Mutations in a minibinder against peptide deformylase

The target was peptide deformylase from Alphaproteobacteria, an enzyme that removes the formyl group from the N-terminus of newly made proteins.

Target sequence: MSLKKIIKVPDEVLRKISKPVEKIALNEKKLIKDLFDTMYNARGIGLAAIQIGVPKRIVVLDVSKDNEKKNPYCLINPEIKEFSKEKSVYEEGCLSIPDTFIEIERPKFVVIQFIDQNGLKKEIKFEGLLATCAQHEIQHCDGKLIIDFLSKIKKDFLIKKLSKKKIDQRKIIV

Starting binder, 68 residues: GSRRLRRMKRGLYERLKRYVGEDEDSERIIREAKTERELKRKLKEWARGDHRVHMLLMLAIHEVEEEL

Predicted starting complex, target first:
């Protein structure tokens, strides 16, 4: 098990544009394992490689319920090919933005083309929470954050608050 | 409470039990809440420390509200 540090707002690394993966070699397989281990340990349902400092277009997802068998997805070089006209609303959190939940409207389903961790090309219709999770993580690949859905005033206030909280955490014992 | 509140409570209780398991605190919140707003607020506070539980709560709320 290799746990990575999750990068938090306001770190500018989160704004980098991730590059396509050209080859799934040993380094990429290790990265995928690190992503899953880090996501599960943090009790997340999704994680993008940029969130652990690696600007590669790889995201991992698992929206299975706690009493169910794990159902992991690894999306390499994901491209959304279709957005539903129907919308749904979820209050979204992000492992990179602690204690913050933002109500966001997104397409109810999406069709995504991607390469899986075995190098096989897939095209899958994602629906419901899984669709929201996939869209969220893919936006990380483009340097986009859920705070970008807020007005400029609310965004600036939140960033200032998170910067202050980071300073206070440096004073916390264990 | 209102008929809508009772239906929301029943729906959330059933889903949370299935999705995250039995939890005394969430069950107490559901029993005691007097309004829909209070119910959601207190459940979100209860879920705050666990991203997965929070997102499963959001799923449960979404599903119940679609049924109402």
């Amino acid at each position: 098990m290799s746990l990575k540090k999750i990068i938090k707002v306001p770190d500018e690394v989160l704004r980098k544009i991730s590059k396509p993966v050209e080859k799934i070699a040993l380094n990429e397989k290790k990265l995928i394992k690190d992503l899953f281990d880090t996501m599960y340990n943090a009790r997340g349902i999704g994680l993008a490689a940029i969130q652990i400092g690696v600007p590669k277009r790889i995201v991992v997802l698992d929206v299975s319920k706690d009493n169910e068998k794990k159902n992991p997805y690894c999306l390499i070089n994901p491209e959304i090919k279709e957005f539903s006209k129907e919308k749904s609303v979820y209050e979204e959190g992000c492992l990179s933005i602690p204690d913050t939940f933002i109500e966001i409207e997104r397409p109810k389903f999406v069709v995504i083309q991607f390469i899986d961790q075995n190098g096989l090309k897939k095209e899958i219709k994602f629906e419901g929470l899984l669709a929201t999770c996939a869209q969220h993580e893919i936006q990380h690949c483009d340097g986009k954050l859920i705070i970008d859905f807020l007005s400029k005033i609310k965004k600036d206030f939140l960033i200032k608050k998170l910067s202050k909280k980071k300073i206070d955490q440096r004073k916390i014992i264990v | 409470g209102s008929r809508r509140l009772r239906r929301m409570k029943r729906g959330l209780y059933e889903r949370l039990k299935r999705y995250v398991g039995e939890d005394e605190d969430s069950e107490r919140i559901i029993r005691e809440a007097k309004t829909e707003r209070e119910l959601k607020r207190k459940l979100k506070e209860w879920a705050r420390g666990d991203h997965r539980v929070h997102m499963l709560l959001m799923l449960a709320i979404h599903e119940v509200e679609e049924e109402l």

The site on the target comprised a strand (V89 to E91), helical residues M39, Y40 and L129, and loops that included R43 to I45, D62 to N67, G93 to L95, D99, F101 and K108. All structures and outcomes here were predicted by a model rather than measured, and real binding may differ. Each candidate carried one binder mutation and was compared with the baseline, the best design up to that point.

1. Mutating D to F at position 50 ranked far lower than the starting design. In a binder loop, D50 had formed a salt bridge with target R43. Phenylalanine could not supply that charge, and the complex was no longer modelled reliably.

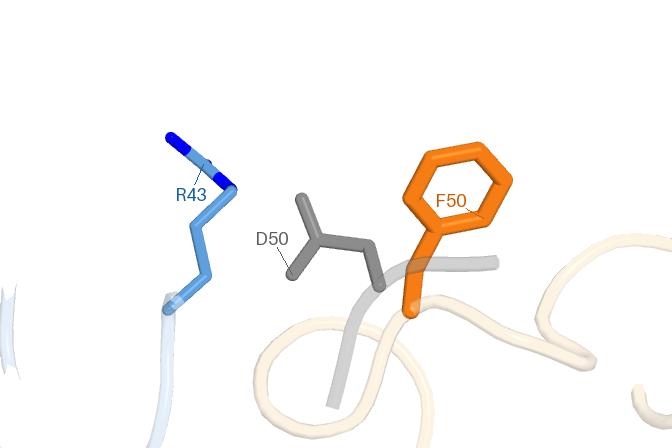
D to F at position 50 beside target R43, with the old side chain in gray, the new one in orange and target residues in blue. In every panel, a dashed line is a polar contact in that particular model; a bond that most other predictions lack is treated as absent in the text.

2. With Y to S at position 19, predicted affinity was lower. Y19, in the binder's first helix, had rested against target K65 and made a backbone hydrogen bond with target D66. The serine variant's placement was uncertain, perhaps because so short a side chain gave little support against K65.

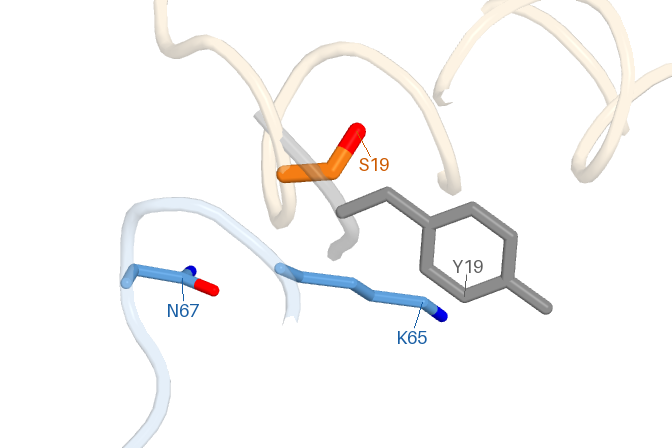
Y to S at position 19, with target K65 and N67.

3. The mutation M to Q at position 58 was predicted to strengthen binding greatly, and it became the baseline. M58, in the fourth helix, had lain against target E91. Glutamine kept that contact, reached target Y90 and hydrogen-bonded to the E91 backbone, suggesting that an amide suited this strand. Binder H54 also gained a hydrogen bond to E91 and binder M55 met Y90, although binder K44 lost its salt bridge with E91.

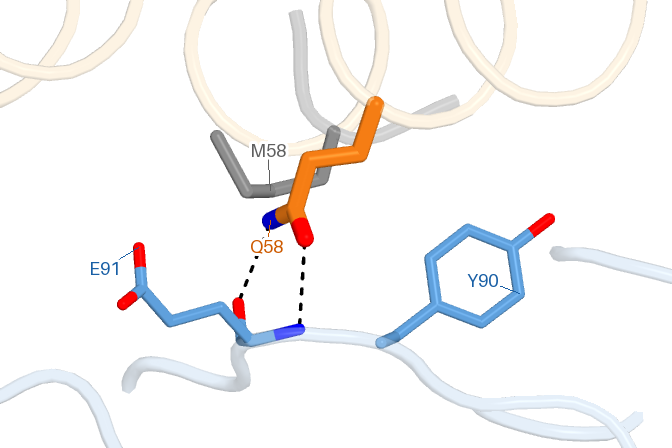
M to Q at position 58, with target Y90 and E91.

4. Changing H to N at position 54 underperformed in silico by a wide margin. This fourth-helix histidine had contacted target E91 and F101 and hydrogen-bonded to E91. Asparagine could also form hydrogen bonds, yet no dependable complex emerged, so the ring may have mattered more than the polarity.

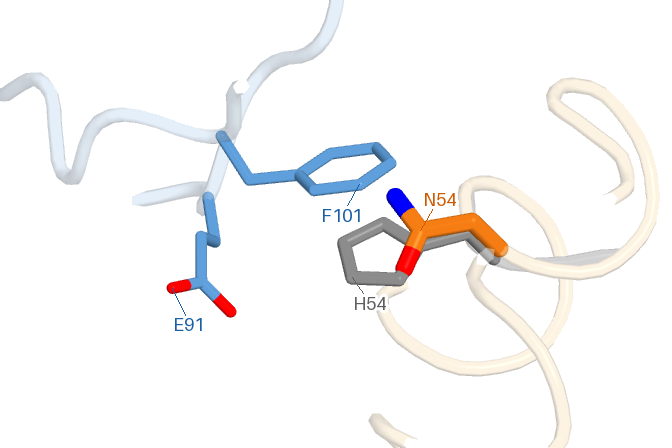
H to N at position 54, with target E91 and F101.

5. The candidate with H to F at position 54 ranked higher and was carried forward alongside Q58. Phenylalanine gave up the hydrogen bond but still lay against target E91 and F101, and binder K44 recovered its salt bridge with E91. An aromatic face next to F101 appeared to be worth more than a polar group.

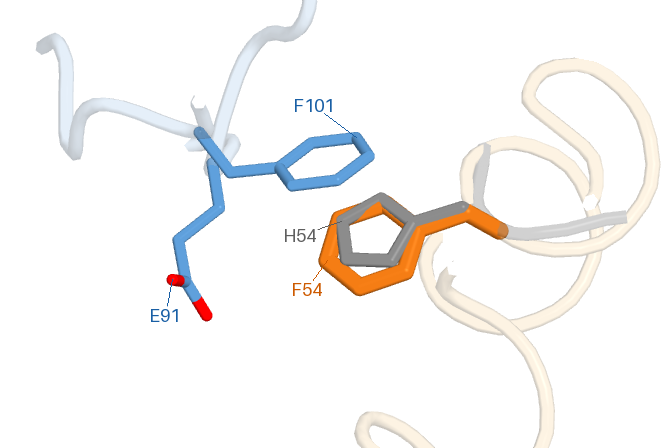
H to F at position 54, with target E91 and F101.

6. Predicted affinity was essentially unchanged by L to Q at position 59, and the baseline was kept. Both side chains touched target L129 from the fourth helix, which suggested that this contact tolerated a polar residue of similar size. Binder D50 lost some contact with target R43 but retained the salt bridge.

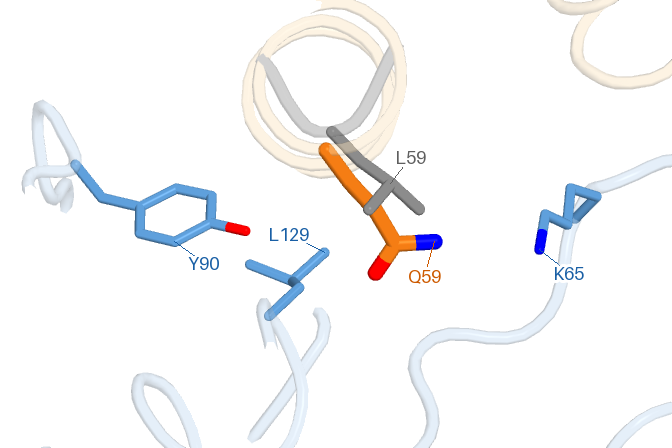
L to Q at position 59, with target K65, Y90 and L129.

7. Replacing R with D at position 52 was predicted to weaken binding severely. From the fourth helix, R52 had lain along target R43 and I45, made a backbone hydrogen bond with R43, and hydrogen-bonded to the backbones of target G44, D62 and S64. The aspartate variant found no reliable placement. A short, acidic side chain probably could neither reach nor donate to those backbone oxygens.

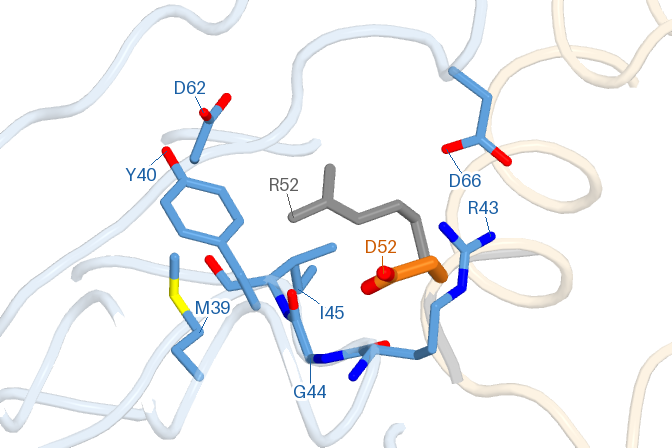
R to D at position 52, overlaid on the baseline's pose, with target residues including R43, G44, I45, D62 and D66.

8. The candidate carrying R to K at position 52 ranked about level with the baseline and was not adopted. Lysine preserved the contacts with target R43, I45 and S64, lost the hydrogen bonds to G44 and D62, and added a salt bridge with target D66. Binder K17 lost its backbone hydrogen bond to target N67. Either long, basic side chain seemed to fit, despite the nearby positive charge of R43.

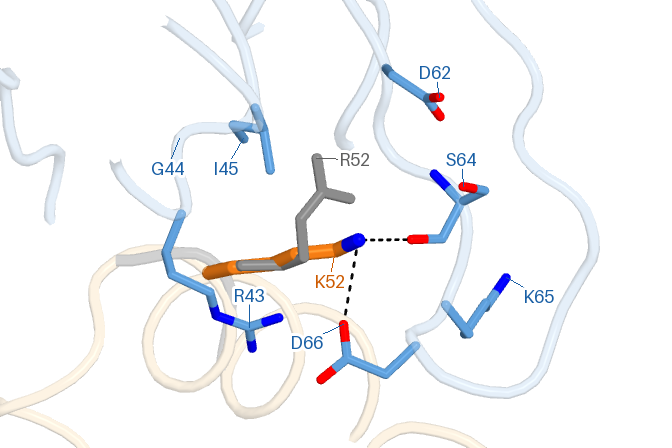
R to K at position 52, with target residues including R43, I45, S64 and D66.

9. Substituting H to W at position 51 lowered predicted affinity. H51, in the fourth helix, had sat against target G93, C94 and L95. Tryptophan kept these neighbours and reached target F101, while binder H62 gained a hydrogen bond to target Y90. The contacts did not explain the decline, though the larger ring may have fitted the loop less well.

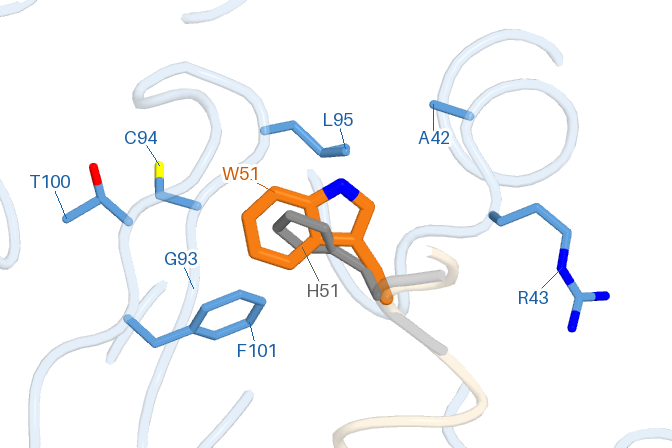
H to W at position 51, with target residues including G93, C94, L95 and F101.

10. With Q to E at position 58, the design underperformed in silico. Glutamate retained a hydrogen bond to the backbone of target E91, but left Y90 and placed a negative charge near the E91 side chain. Binder M55 lost target Y90 and L129, and binder H62 lost its hydrogen bond to the target V89 backbone. Repulsion may have loosened the helix from the strand, outweighing a new hydrogen bond from binder R48 to the target D99 backbone.

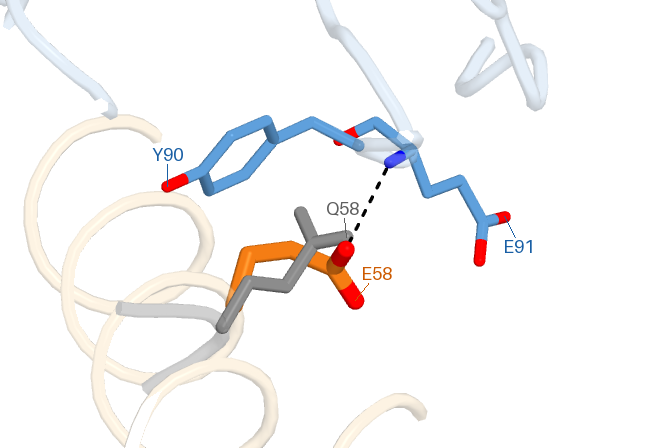
Q to E at position 58, with target Y90 and E91.

11. Mutation of F to M at position 54 was predicted to weaken binding. Methionine still touched target F101 but no longer E91. Hydrophobicity alone thus seemed insufficient: the aromatic residues tried here had both spanned the gap between these neighbours.

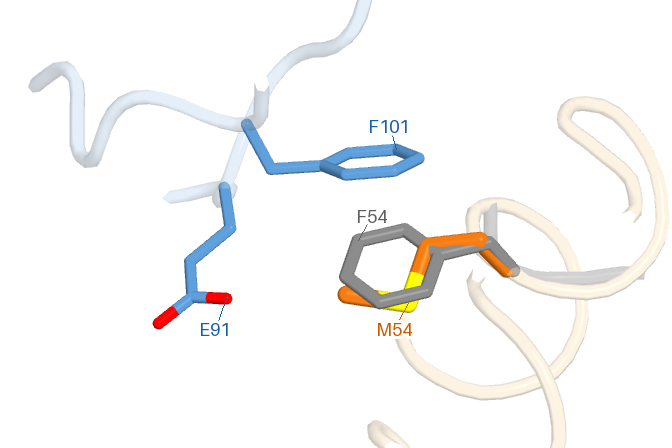
F to M at position 54, with target E91 and F101.

12. Introducing R to E at position 52 made predicted affinity far lower. The model could not settle on a complex to replace the one in which arginine had bonded to the target backbone. Since the longer acid fared poorly too, charge was the likelier problem, with target D62 and D66 close by.

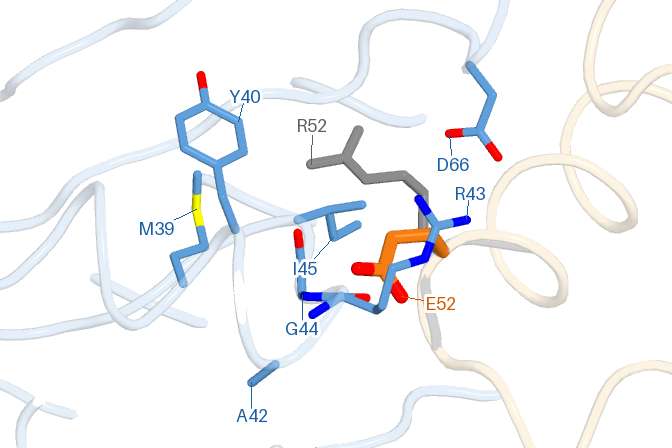
R to E at position 52, overlaid on the baseline's pose, with target residues including R43, G44, I45 and D66.

13. The design with D to E at position 50 ranked lower. Glutamate maintained both the contact and the salt bridge with target R43, while binder K17 lost its hydrogen bond to target N67. That bond had also disappeared without penalty in candidate 8, so the contacts left this result unexplained. The shorter acid may have suited the binder loop better.

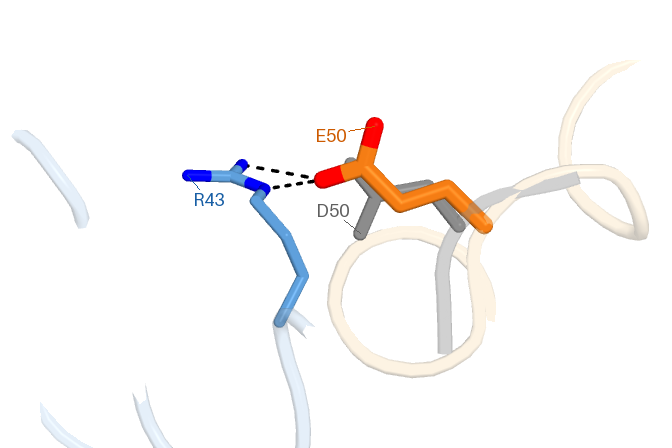
D to E at position 50, with target R43.

14. Predicted affinity fell with D to S at position 50. Serine lost the salt bridge and only grazed target R43. Binder H51 gained contact with target I45 and a hydrogen bond to the G93 backbone, and binder R52 paired with target D66, but these gains apparently did not compensate. The substitutions at this position together suggested a need for both negative charge and the length of aspartate.

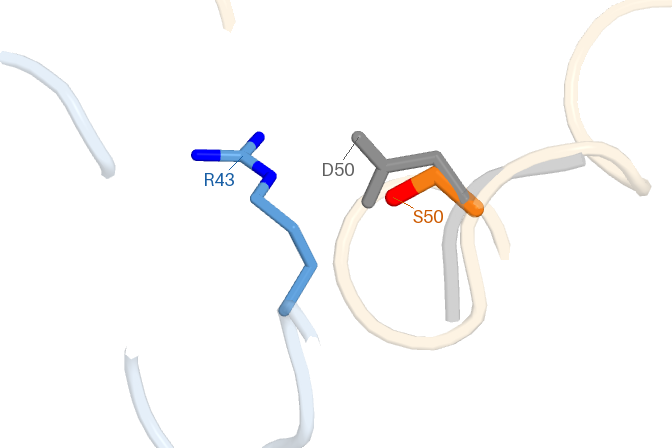
D to S at position 50, with target R43.

15. Exchanging K for Q at position 44 ranked much lower. K44, in the third helix, had formed a salt bridge with target E91, which glutamine scarcely reached. Binder M55 lost target Y90 and L129 and binder K17 lost target N67, although binder R48 gained a hydrogen bond to the target D99 backbone. Because candidate 3 had improved while losing the same salt bridge, the wider rearrangement may have contributed to the drop.

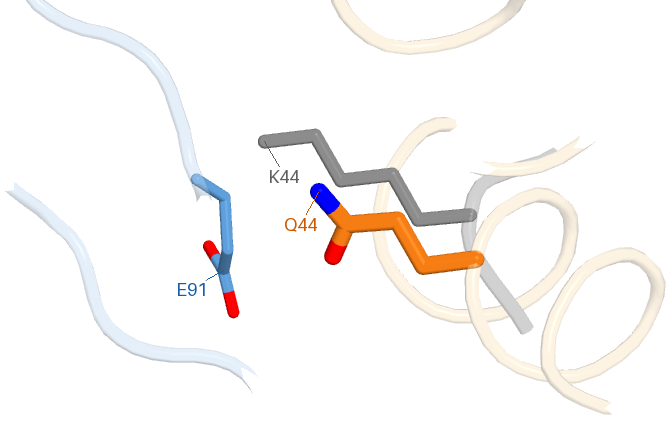
K to Q at position 44, with target E91.

16. The mutation Q to R at position 58 strongly underperformed in silico. Glutamine had fitted against target Y90 and E91, whereas the arginine variant could not be placed with confidence. Although opposite in charge to E91, arginine was possibly too large for this space. Neither charged residue matched the neutral amide.

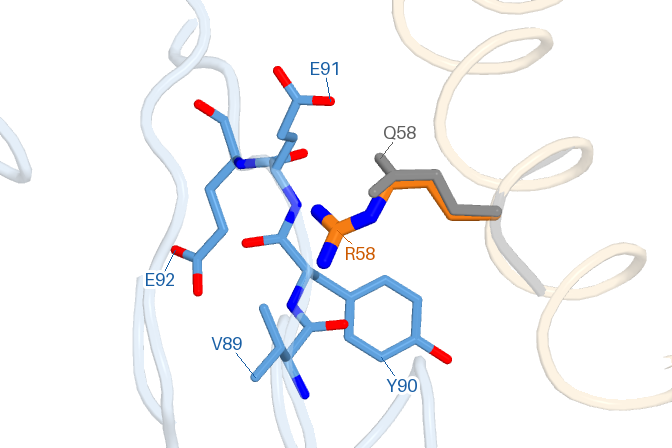
Q to R at position 58, overlaid on the baseline's pose, with target V89, Y90, E91 and E92.

17. Changing L to Y at position 56 was predicted to weaken binding. L56, in the fourth helix, had leaned on target K65. Tyrosine kept that contact and added hydrogen bonds to the target S64 backbone and D66, while binder R52 gained contact with target G44 and a salt bridge with D66. However, binder L59 lost target L129 and binder K17 lost target N67, suggesting that the bulkier ring displaced neighbouring parts of the interface.

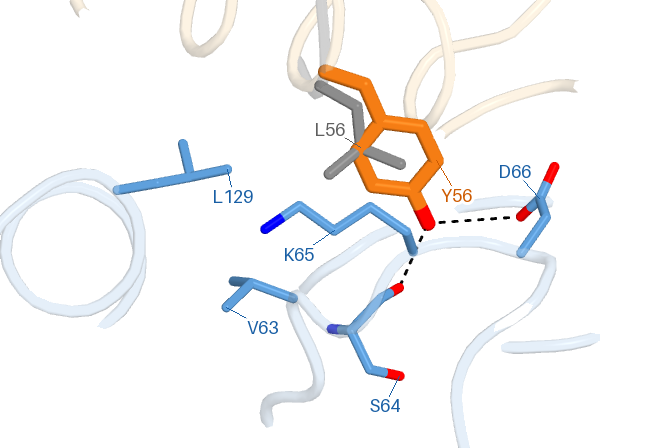
L to Y at position 56, with target residues including S64, K65, D66 and L129.

18. With Y to Q at position 19, the design performed comparably in silico, and the baseline stood. Glutamine lay against target K65 and D66 and hydrogen-bonded to both the backbone and side chain of D66, while binder L56 gained contact with target L129. Taken with the serine result, this suggested that reach mattered more here than an aromatic ring.

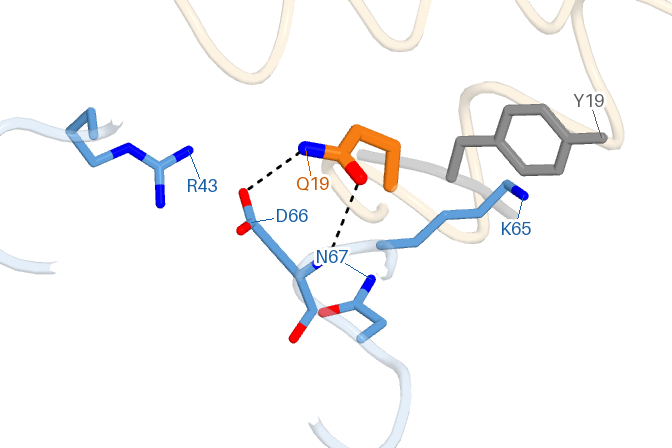
Y to Q at position 19, with target R43, K65, D66 and N67.

The best design overall was candidate 5, which combined M to Q at position 58 with H to F at position 54. It ranked far higher than the starting design, and its interface was predicted with confidence.

Final binder: GSRRLRRMKRGLYERLKRYVGEDEDSERIIREAKTERELKRKLKEWARGDHRVFMLLQLAIHEVEEEL

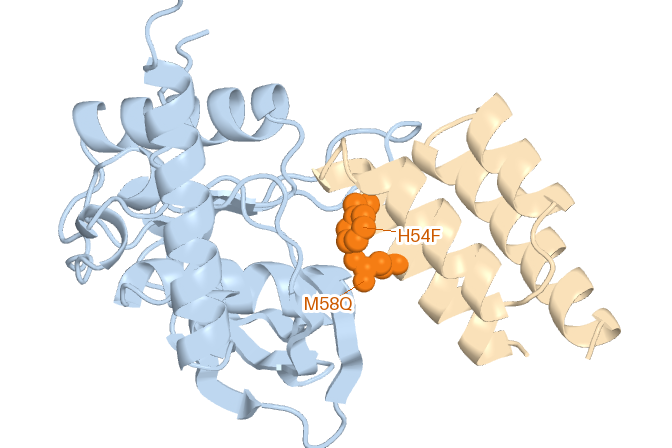
The whole final complex, with the target in pale blue, the binder in pale orange and the side chains that differ from the start as orange spheres.

Against this target, the predictions favored an interface carried by the binder's fourth helix and the loop before it. They favored a neutral amide at position 58 to hydrogen-bond with the target E91 backbone, phenylalanine at 54 between target E91 and F101, and lysine at 44 to pair with E91. Near target R43, they favored aspartate at 50 and a long, basic residue, arginine or lysine, at 52. Position 19 accepted tyrosine or glutamine against target K65, and position 59 accepted leucine or glutamine against target L129. Binder M55, H62 and E66 also contacted the target but were not varied.

The predictions disfavored acids at 52, either charge at 58, non-aromatic residues at 54, a neutral amide at 44, serine at 19 and every replacement tried at 50. They also favored histidine at 51 and leucine at 56 over larger aromatic residues, even though the larger side chains made additional contacts.